# Designing a minibinder for an archaeal phosphate transport regulator

The target is a phosphate transport regulator, or possibly one domain of it, from an unclassified Candidatus Bathyarchaeota.

Target sequence: MVLQIIVKQYITIGIESILENEATAKRRILGLCQDNSRNQVEIIRKLALMIDSITDKKTTEMKDIYKEMLNMIDETAKSKLNILDQIASLGPFLMNREDFLRLTFRLSEITDNIESVAFRLISSKEKKIQIDMKYMKGISLLSSLILDESTKMRETLMSLTFNPTKALEMASAVEDIERKIDNVQRELEIDILTTKLNSATLLLKDIIERLEKTADIIISVLDQIRVLAVST

Starting binder: SDDPVIVQIREVVEAVKPFIPVLMKMPDDDIKEVIEKLRDLARFIRRQIARIRNSPHPNDDDRESLEAYERLLEELEEVIRELES

This is the structural model for those sequences.
């Protein structure tokens, strides 16, 4: 009786340790990705505020927001490197390693595009390139829709911890926002093509294309979340 | 040297083998509990085998690990069959 109990407990504890390391690895990496996605949403929110400050002609506010964005982007880049280091150190205990790598790289593409848009906005002010206010209001609408899309992305990623089925439903709901973004982007592009071609229209077209790419990357992140939701 | 996960699994499998007669004298509910834990471990090993087989760029370490996981799975399945007998 005592020997049987001791042997059973030894075997059970040994197996539970192996399986707990696997579960802990998944929770750890998923948590780090969730934190990174919060940073992405906050960076996008700062871009939307920066655009609004431009339409309100608040140059000091615009420059302060840009400085804050650069610090947040730097911290988010450090967060990415930490995720990659943790994925490497967890080794075989991390079951969905390739899926988490793809998620991490897709999230970092959001930051790259947002930084590029912010740089173009600050540079347009420094070079005295005047973007027509009706197009700035269009960019403001587009950025607010992308913020909504990114918020749903983060909520979907957060739900993956405890409710993968709900995460799949939430990922499908974002497609309505994406259709609105596509419509706004297409209307802006057509309007620009009927406007006199100059440095402002070229810069504006580049900004709109990068915002559209950001929206597409967010959809790609949702696709990676779907993969994670079904591969458990 | 060896993959620490493979070492941990080998330690568990090698610990079970000499105590199969002792484990078989347990009440049926306790034997069933041990078998279910061993099946959990077998599922873990099958996931590792699938991960390595689906690797796009396998190296020599990957091939060694695959062989070790396959051997461990075979040994573990023999232990489960013996406990179910």
């Amino acid at each position: 009786m005592v020997l049987q109990i001791i042997v059973k407990q030894y075997i059970t504890i040994g197996i539970e340790s192996i399986l707990e390391n696997e579960a802990t690895a998944k929770r750890r990496i998923l948590g780090l990705c969730q934190d990174n996605s919060r940073n992405q949403v906050e960076i996008i929110r700062k871009l939307a505020l920066m655009i609004d400050s431009i339409t309100d002609k608040k140059t000091t506010e615009m420059k302060d927001i840009y400085k804050e964005m650069l610090n947040m982007i730097d911290e988010t880049a450090k967060s990415k490197l930490n995720i990659l280091d943790q994925i490497a150190s967890l080794g075989p205990f991390l079951m969905n390693r390739e899926d988490f790598l793809r998620l991490t790289f897709r999230l970092s593409e959001i930051t790259d595009n947002i930084e590029s848009v912010a740089f173009r906005l600050i540079s347009s002010k420094e070079k005295k390139i005047q973007i027509d206010m009706k197009y700035m209001k269009g960019i403001s609408l587009l950025s607010s829709l992308i913020l909504d899309e990114s918020t749903k992305m983060r909520e979907t990623l957060m739900s993956l911890t405890f409710n993968p089925t709900k995460a799949l439903e939430m990922a499908s709901a974002v497609e309505d926002i994406e259709r609105k973004i596509d419509n706004v982007q297409r209307e802006l592009e057509i309007d620009i093509l009927t406007t006199k071609l100059n440095s402002a229209t070229l810069l504006l077209k580049d900004i709109i294309e990068r915002l559209e790419k950001t929206a597409d990357i967010i959809i790609s992140v949702l696709d990676q979340i779907r993969v994670l939701a079904v591969s458990t | 040297s060896d993959d620490p996960v493979i070492v941990q699994i080998r330690e568990v499998v090698e610990a079970v083998k000499p105590f199969i007669p002792v484990l078989m004298k347990m009440p049926d509910d306790d034997i069933k509990e041990v078998i279910e834990k061993l099946r959990d471990l077998a599922r873990f090993i099958r996931r590792q085998i699938a991960r390595i087989r689906n690797s796009p760029h396998p190296n020599d370490d990957d091939r060694e690990s695959l062989e070790a996981y396959e051997r461990l799975l075979e040994e573990l399945e023999e232990v489960i069959r013996e406990l179910e007998s």

Every structure and every effect on binding described here comes from computation, not from experiment.

## Isoleucine 9 to leucine, valine 12 to tryptophan, methionine 26 to glutamine

The starting binder is the first template. Its Ile9 grazes the target's Ile18, Val12 rests against target Gly14 and Ile15, and Met26 lies along target Gln4 and Lys8.

Predicted binding is essentially unchanged, and the template stays. Leu9 meets Ile18 more fully and Trp12 adds a hydrogen bond to the backbone of target Ile11, but Gln26 has no stable partner. Gains and losses may cancel.

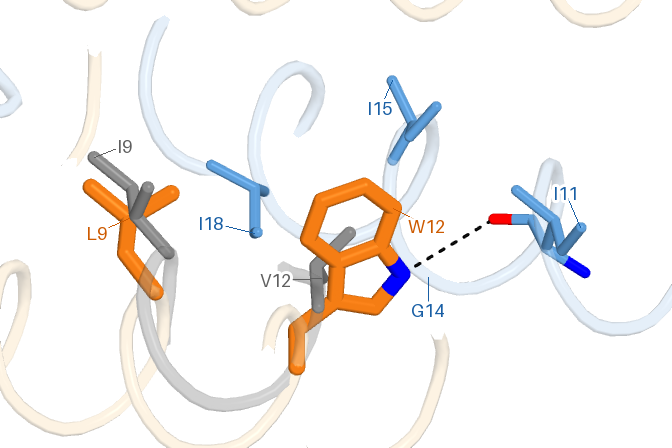
Valine 12 to tryptophan and isoleucine 9 to leucine near target Ile11, Gly14, Ile15 and Ile18, with the old binder overlaid on the new pose, old side chains gray, new ones orange and target residues blue. Here and below, any dashes link polar atoms that lie close in one sampled model; the text goes by what most predictions agree on, which may be fewer bonds.

## Valine 5 to alanine, isoleucine 9 to valine

Both positions lie in the binder's first helix, where Val5 contacts target Pro92 and Phe93 and Ile9 brushes target Ile18.

This variant ranks higher and becomes the template. The smaller residues keep the same contacts, while the binder's Phe44 reaches target Phe93 and its Gln48 hydrogen-bonds to the backbone of Pro92. Trimming the first helix may let the third settle closer, though neither change is tested alone.

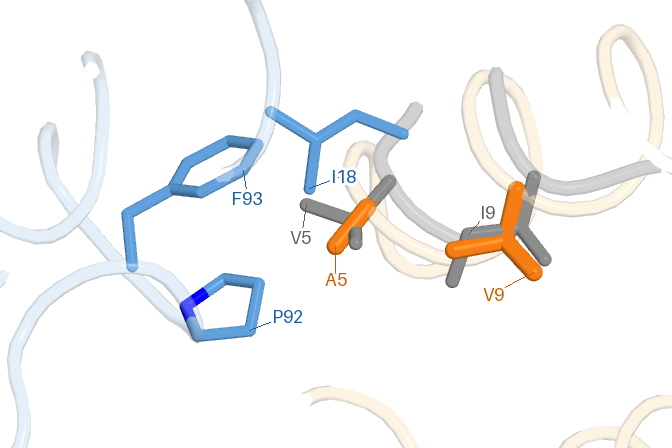
Valine 5 to alanine and isoleucine 9 to valine, with target Ile18, Pro92 and Phe93.

## Phenylalanine 19 to leucine, aspartate 30 to asparagine, lysine 37 to tyrosine

The binder's Phe19, in a loop, touches target Val7. In the third helix, Asp30 forms a salt bridge with target Lys8, and Lys37 lies against target Thr12 while pairing with Glu16.

Predicted binding is greatly reduced, so the template is kept. The variant cannot be placed reliably on the target. Removing the charged partners of two salt bridges at once is a plausible cause.

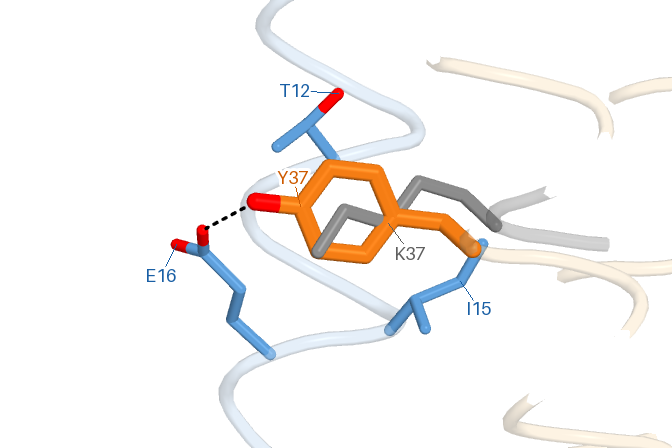
Lysine 37 to tyrosine, with target Thr12, Ile15 and Glu16.

## Leucine 23 to tryptophan, glutamate 33 to tyrosine, glutamine 48 to phenylalanine

Leu23, in the binder's second helix, contacts target Val7 and Ile11. Glu33 pairs with target Lys8, and Gln48 hydrogen-bonds to the backbone of target Pro92.

The variant ranks far lower and is dropped, with no dependable model of the complex. Three large rings could crowd the interface, and they replace two side chains that make polar bonds.

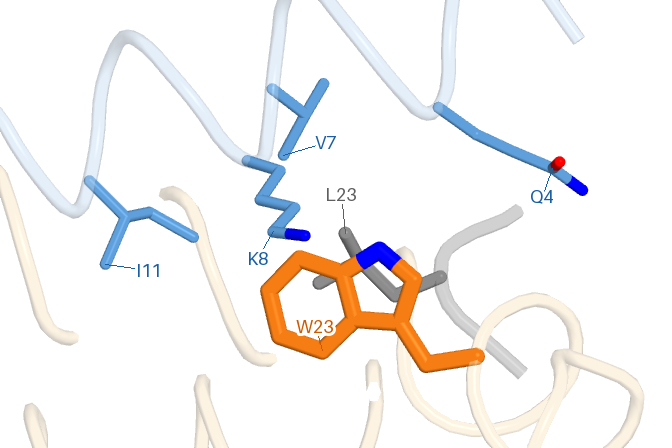
Leucine 23 to tryptophan, with target Gln4, Val7, Lys8 and Ile11.

## Glutamine 8 to methionine, glutamine 48 to lysine, serine 55 to tyrosine

In the template, Gln8 touches target Ile18 and Gln48 bonds to the backbone of target Pro92. Ser55, in the loop after the third helix, has no lasting contact.

Predicted binding improves greatly, and all three changes enter the template. Met8 spans target Ser17, Ile18 and Phe93, a largely nonpolar patch suited to its flexible chain. Lys48 hydrogen-bonds to the backbones of target Gly91 and Pro92 and lies against Met95. These carbonyls sit at a helix's C-terminal end, generally a favorable place for a positive charge. Tyr55 extends the interface to target Arg97 and Glu98. Any of the three could contribute.

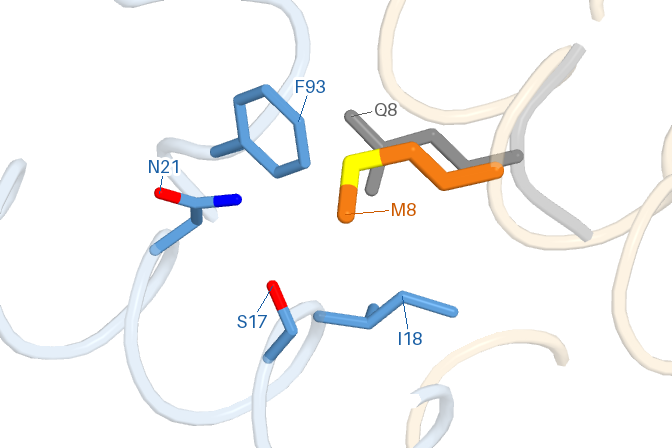
Glutamine 8 to methionine, with target Ser17, Ile18, Asn21 and Phe93.

## Arginine 47 to lysine, lysine 48 to glutamate

The binder's Arg47 forms a salt bridge with target Glu22, and its neighbor Lys48 bonds to the Gly91 and Pro92 backbone. Both touch target Met95.

The template stands, as predicted binding falls steeply and no trustworthy pose emerges. Glutamate cannot donate hydrogen bonds to carbonyls and would probably be repelled by them. Lys47 keeps the charge but has less reach than arginine, which may also matter.

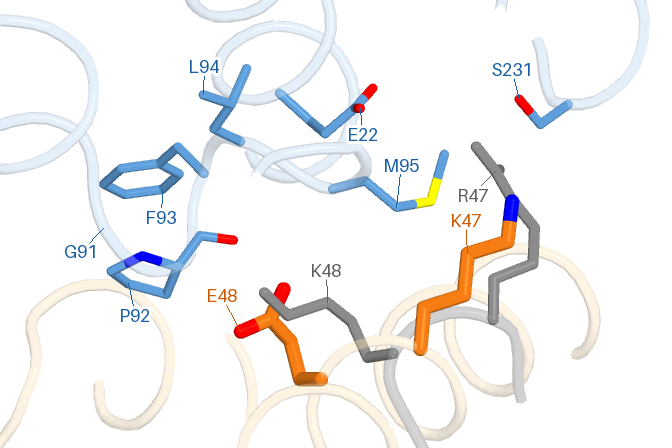
Lysine 48 to glutamate and arginine 47 to lysine, with target Glu22 and Gly91 through Met95.

## Lysine 25 to glutamine, aspartate 30 to tyrosine, lysine 48 to leucine

The binder's Lys25 only skims target Gln4, whereas Asp30 pairs with target Lys8 and Lys48 bonds to the backbone of target Gly91 and Pro92.

This combination ranks far below the template and is discarded. Its position on the target is uncertain, but leucine offers no hydrogen bonds and tyrosine no negative charge, so two polar anchors are presumably lost.

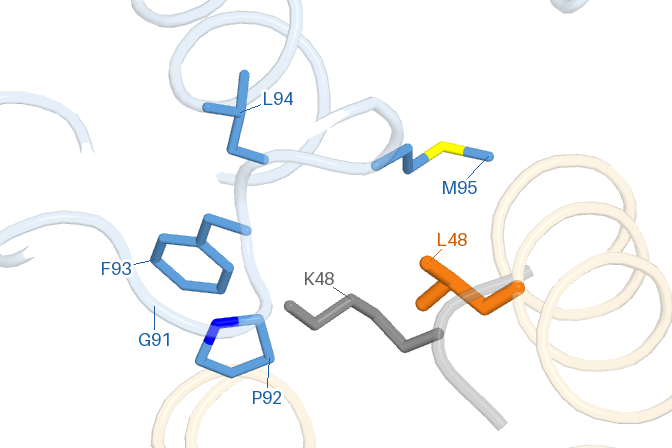
Lysine 48 to leucine, with target Gly91 through Met95.

## Methionine 8 to phenylalanine

The binder's Met8 lies across target Ser17, Ile18 and Phe93.

Predicted binding is sharply reduced, the modelled pose becomes unreliable, and methionine stays. Here a single change is responsible. Glutamine and methionine, both unbranched along most of their length and flexible, are accommodated, so the site probably lacks room for a rigid ring.

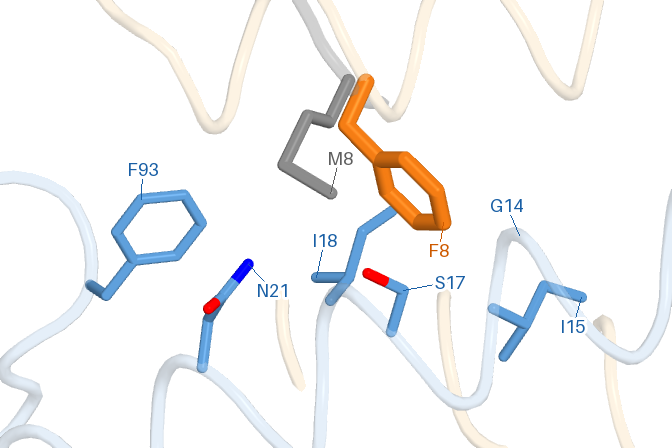
Methionine 8 to phenylalanine, overlaid on the template's pose, with target Gly14, Ile15, Ser17, Ile18, Asn21 and Phe93.

## Valine 9 to leucine, glutamate 33 to proline, arginine 47 to histidine

The binder's Val9 lightly touches target Ile18. Glu33 and Arg47 form salt bridges with target Lys8 and Glu22, respectively.

The variant ranks much lower, yields no credible complex and is set aside. Proline is likely to disturb the third helix, and histidine, short and mostly neutral, is a poor partner for Glu22. Leu9, tolerated in the first variant, is a less likely cause.

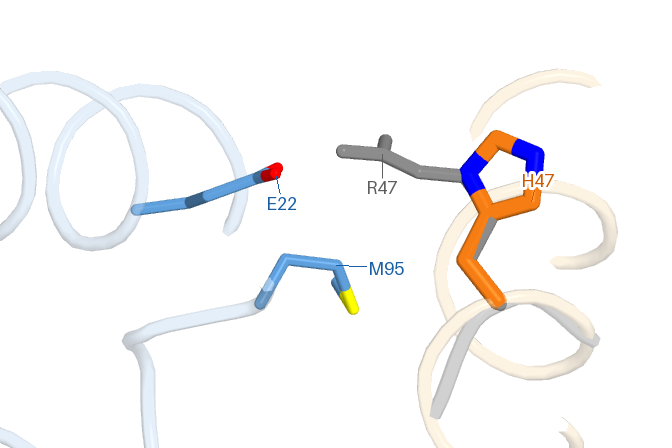
Arginine 47 to histidine, overlaid on the template's pose, with target Glu22 and Met95.

## Leucine 23 to alanine, lysine 48 to arginine

The binder's Leu23 rests on target Val7 and Ile11, while Lys48 engages the Gly91 and Pro92 backbone and Met95.

A large drop in predicted binding leaves the template in place. Ala23 makes no lasting contact. Arg48 keeps only the bond to Pro92, and the binder's Asp3 and Ala5 lose touch with that residue. The broad guanidinium group may fit poorly despite its charge, although this pair alone cannot separate the two changes.

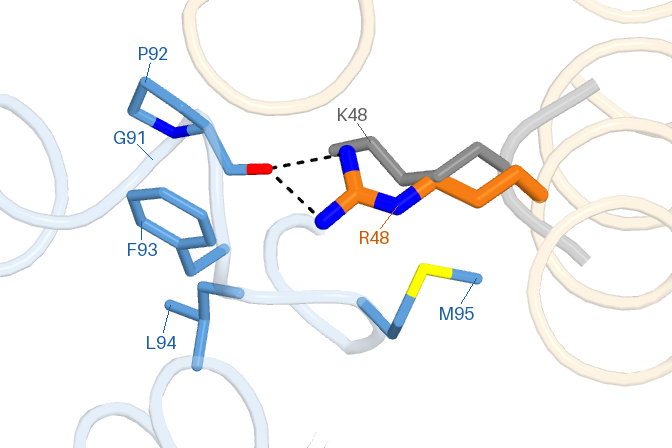
Lysine 48 to arginine, with target Gly91 through Met95.

## Arginine 47 to methionine, tyrosine 69 to leucine

Arg47 pairs with target Glu22 and touches Met95. Tyr69, in the binder's fourth helix, has slight contact with target Pro92.

Predicted binding is much reduced, and neither change is kept. Met47 still touches Met95 but cannot form the salt bridge, while Leu69 and the binder's Ala5 lose Pro92. All three replacements of Arg47 occur in much lower-ranked variants, suggesting that its particular pairing with Glu22 matters, though it is never changed alone.

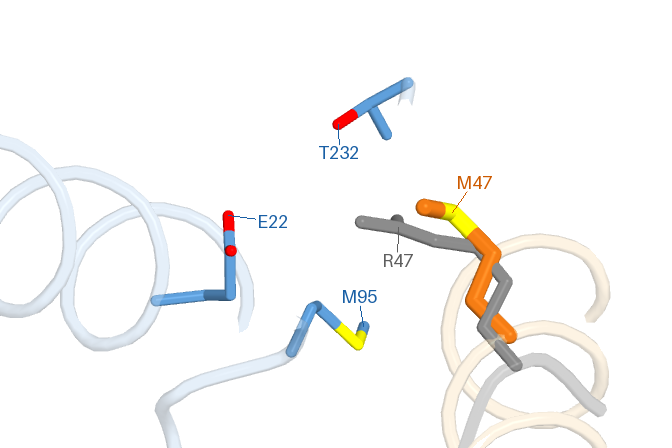
Arginine 47 to methionine, with target Glu22, Met95 and Thr232.

## Arginine 51 to aspartate

Arg51, in the binder's third helix, touches target Met95 and forms a salt bridge with target Asp99.

The variant ranks far higher and becomes the template. Asp51 keeps the Met95 contact and hydrogen-bonds to the backbone of target Asn96 and Arg97. A short carboxylate is well suited to accepting bonds from exposed backbone NH groups, and these probably outweigh a salt bridge made by a long, mobile arginine.

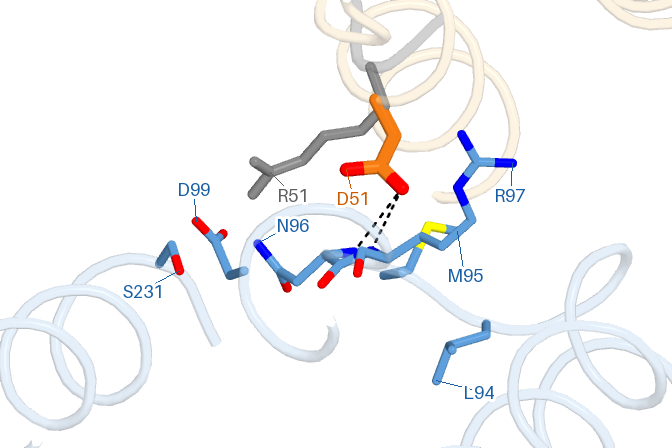
Arginine 51 to aspartate, with target Leu94 through Arg97 and Asp99.

## Glutamate 33 to glutamine, leucine 41 to serine

The binder's Glu33 pairs with target Lys8, and Leu41 covers target Ile15 and Ile18.

Predicted binding is reduced, so the template is retained. Gln33 makes a hydrogen bond to Lys8 in place of the salt bridge, and Ser41 reaches only Ile15. Both the weaker electrostatics and the lost nonpolar cover could contribute.

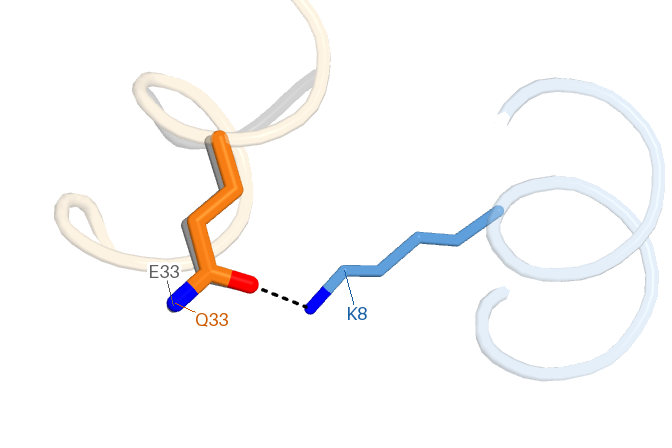
Glutamate 33 to glutamine, with target Lys8.

## Valine 22 to phenylalanine, leucine 41 to phenylalanine

Val22, in the binder's second helix, meets target Leu3 and Gln4. Leu41 sits against target Ile15 and Ile18.

This variant falls far below the template and is not adopted. Both rings retain their neighbors, with Phe22 now meeting Gln4 through a backbone hydrogen bond. Farther off, the binder's Met8 loses target Ser17 and Lys48 loses its bond to Gly91, so the added bulk may shift the whole binder.

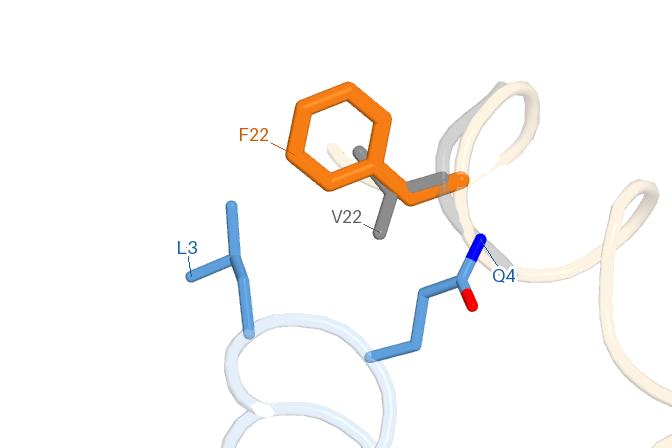
Valine 22 to phenylalanine, with target Leu3 and Gln4.

## Alanine 15 to glycine, phenylalanine 19 to tyrosine

The binder's Ala15 touches target Tyr10, and Phe19 contacts target Leu3 and Val7.

There is no appreciable change in predicted binding, and the template stays. Gly15 gives up Tyr10, Tyr19 keeps only Val7, and the binder's Leu23 regains a contact with Ile11. This edge of the interface appears forgiving.

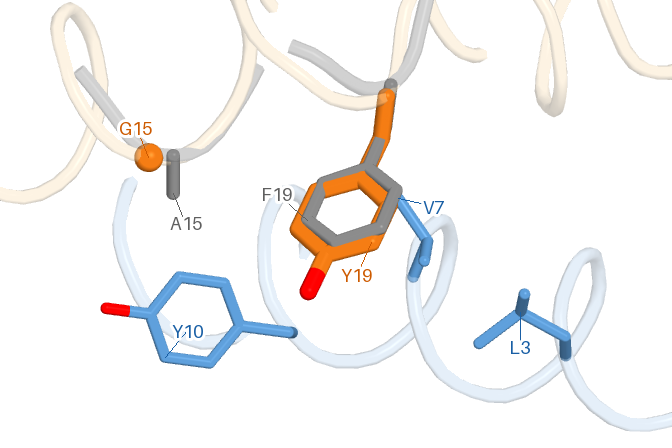
Phenylalanine 19 to tyrosine and alanine 15 to glycine, with target Leu3, Val7 and Tyr10.

## Valine 12 to alanine, lysine 25 to leucine, tyrosine 55 to asparagine

The binder's Val12 lies against target Gly14 and Ile15, Lys25 grazes target Gln4, and Tyr55 rests on target Arg97 and Glu98.

The variant ranks lower and is not carried forward. Leu25 remains marginal, Ala12 and Asn55 keep only faint contacts, and the binder's Asp51 loses its bond to Arg97. Shrinking the side chains at 12 and 55 probably costs useful contact surface.

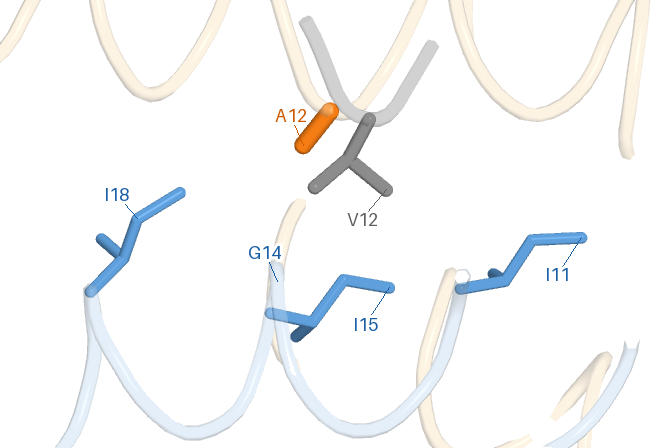
Valine 12 to alanine, with target Ile11, Gly14, Ile15 and Ile18.

## Leucine 23 to alanine

In the current template, Leu23 contacts target Val7.

Predicted binding is about the same, and leucine is kept. Ala23 has no stable partner, so this contact seems dispensable. That points to Arg48 as the likelier cause of the earlier drop with Ala23, although the template has since gained Asp51.

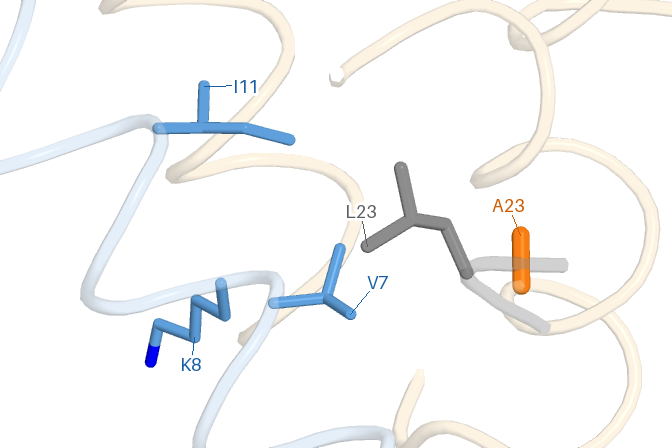
Leucine 23 to alanine, with target Val7, Lys8 and Ile11.

## The final design and what this target favors

The best design is the template carrying Ala5, Met8, Val9, Lys48, Asp51 and Tyr55. It ranks far above the start, and its interface is predicted with confidence.

Final sequence: SDDPAIVMVREVVEAVKPFIPVLMKMPDDDIKEVIEKLRDLARFIRRKIADIRNYPHPNDDDRESLEAYERLLEELEEVIRELES

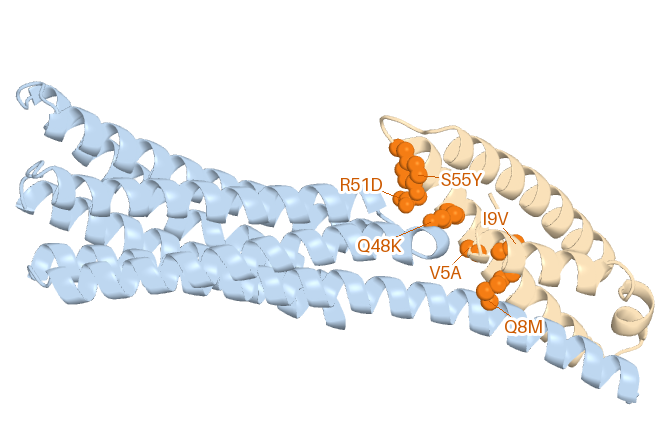
The whole final complex, with the target pale blue, the binder pale orange and side chains that differ from the start as orange spheres.

The predictions favor side chains that complement the target's backbone from Gly91 to Arg97: lysine at binder position 48 for the carbonyls, and aspartate at 51 for the NH groups. The aspartate is the only improvement traced to one change. Tyrosine at 55 extends this patch.

Along the target's long helix, they favor moderately sized nonpolar residues, with the binder's Met8, Val12 and Leu41 against Gly14, Ile15 and Ile18, and Phe44 bridging to Met95. Small residues suit binder positions 5 and 9. The charge pairs also seem worth keeping, though they are only tested in combination: binder Asp30 and Glu33 with target Lys8, Lys37 with Glu16, and Arg47 with Glu22.

The predictions argue against phenylalanine at binder position 8 and, less directly, against rings at both 22 and 41, proline in the third helix, and replacing Arg47 or Lys48, even with the same charge. Positions 15, 19 and 23 tolerate modest changes.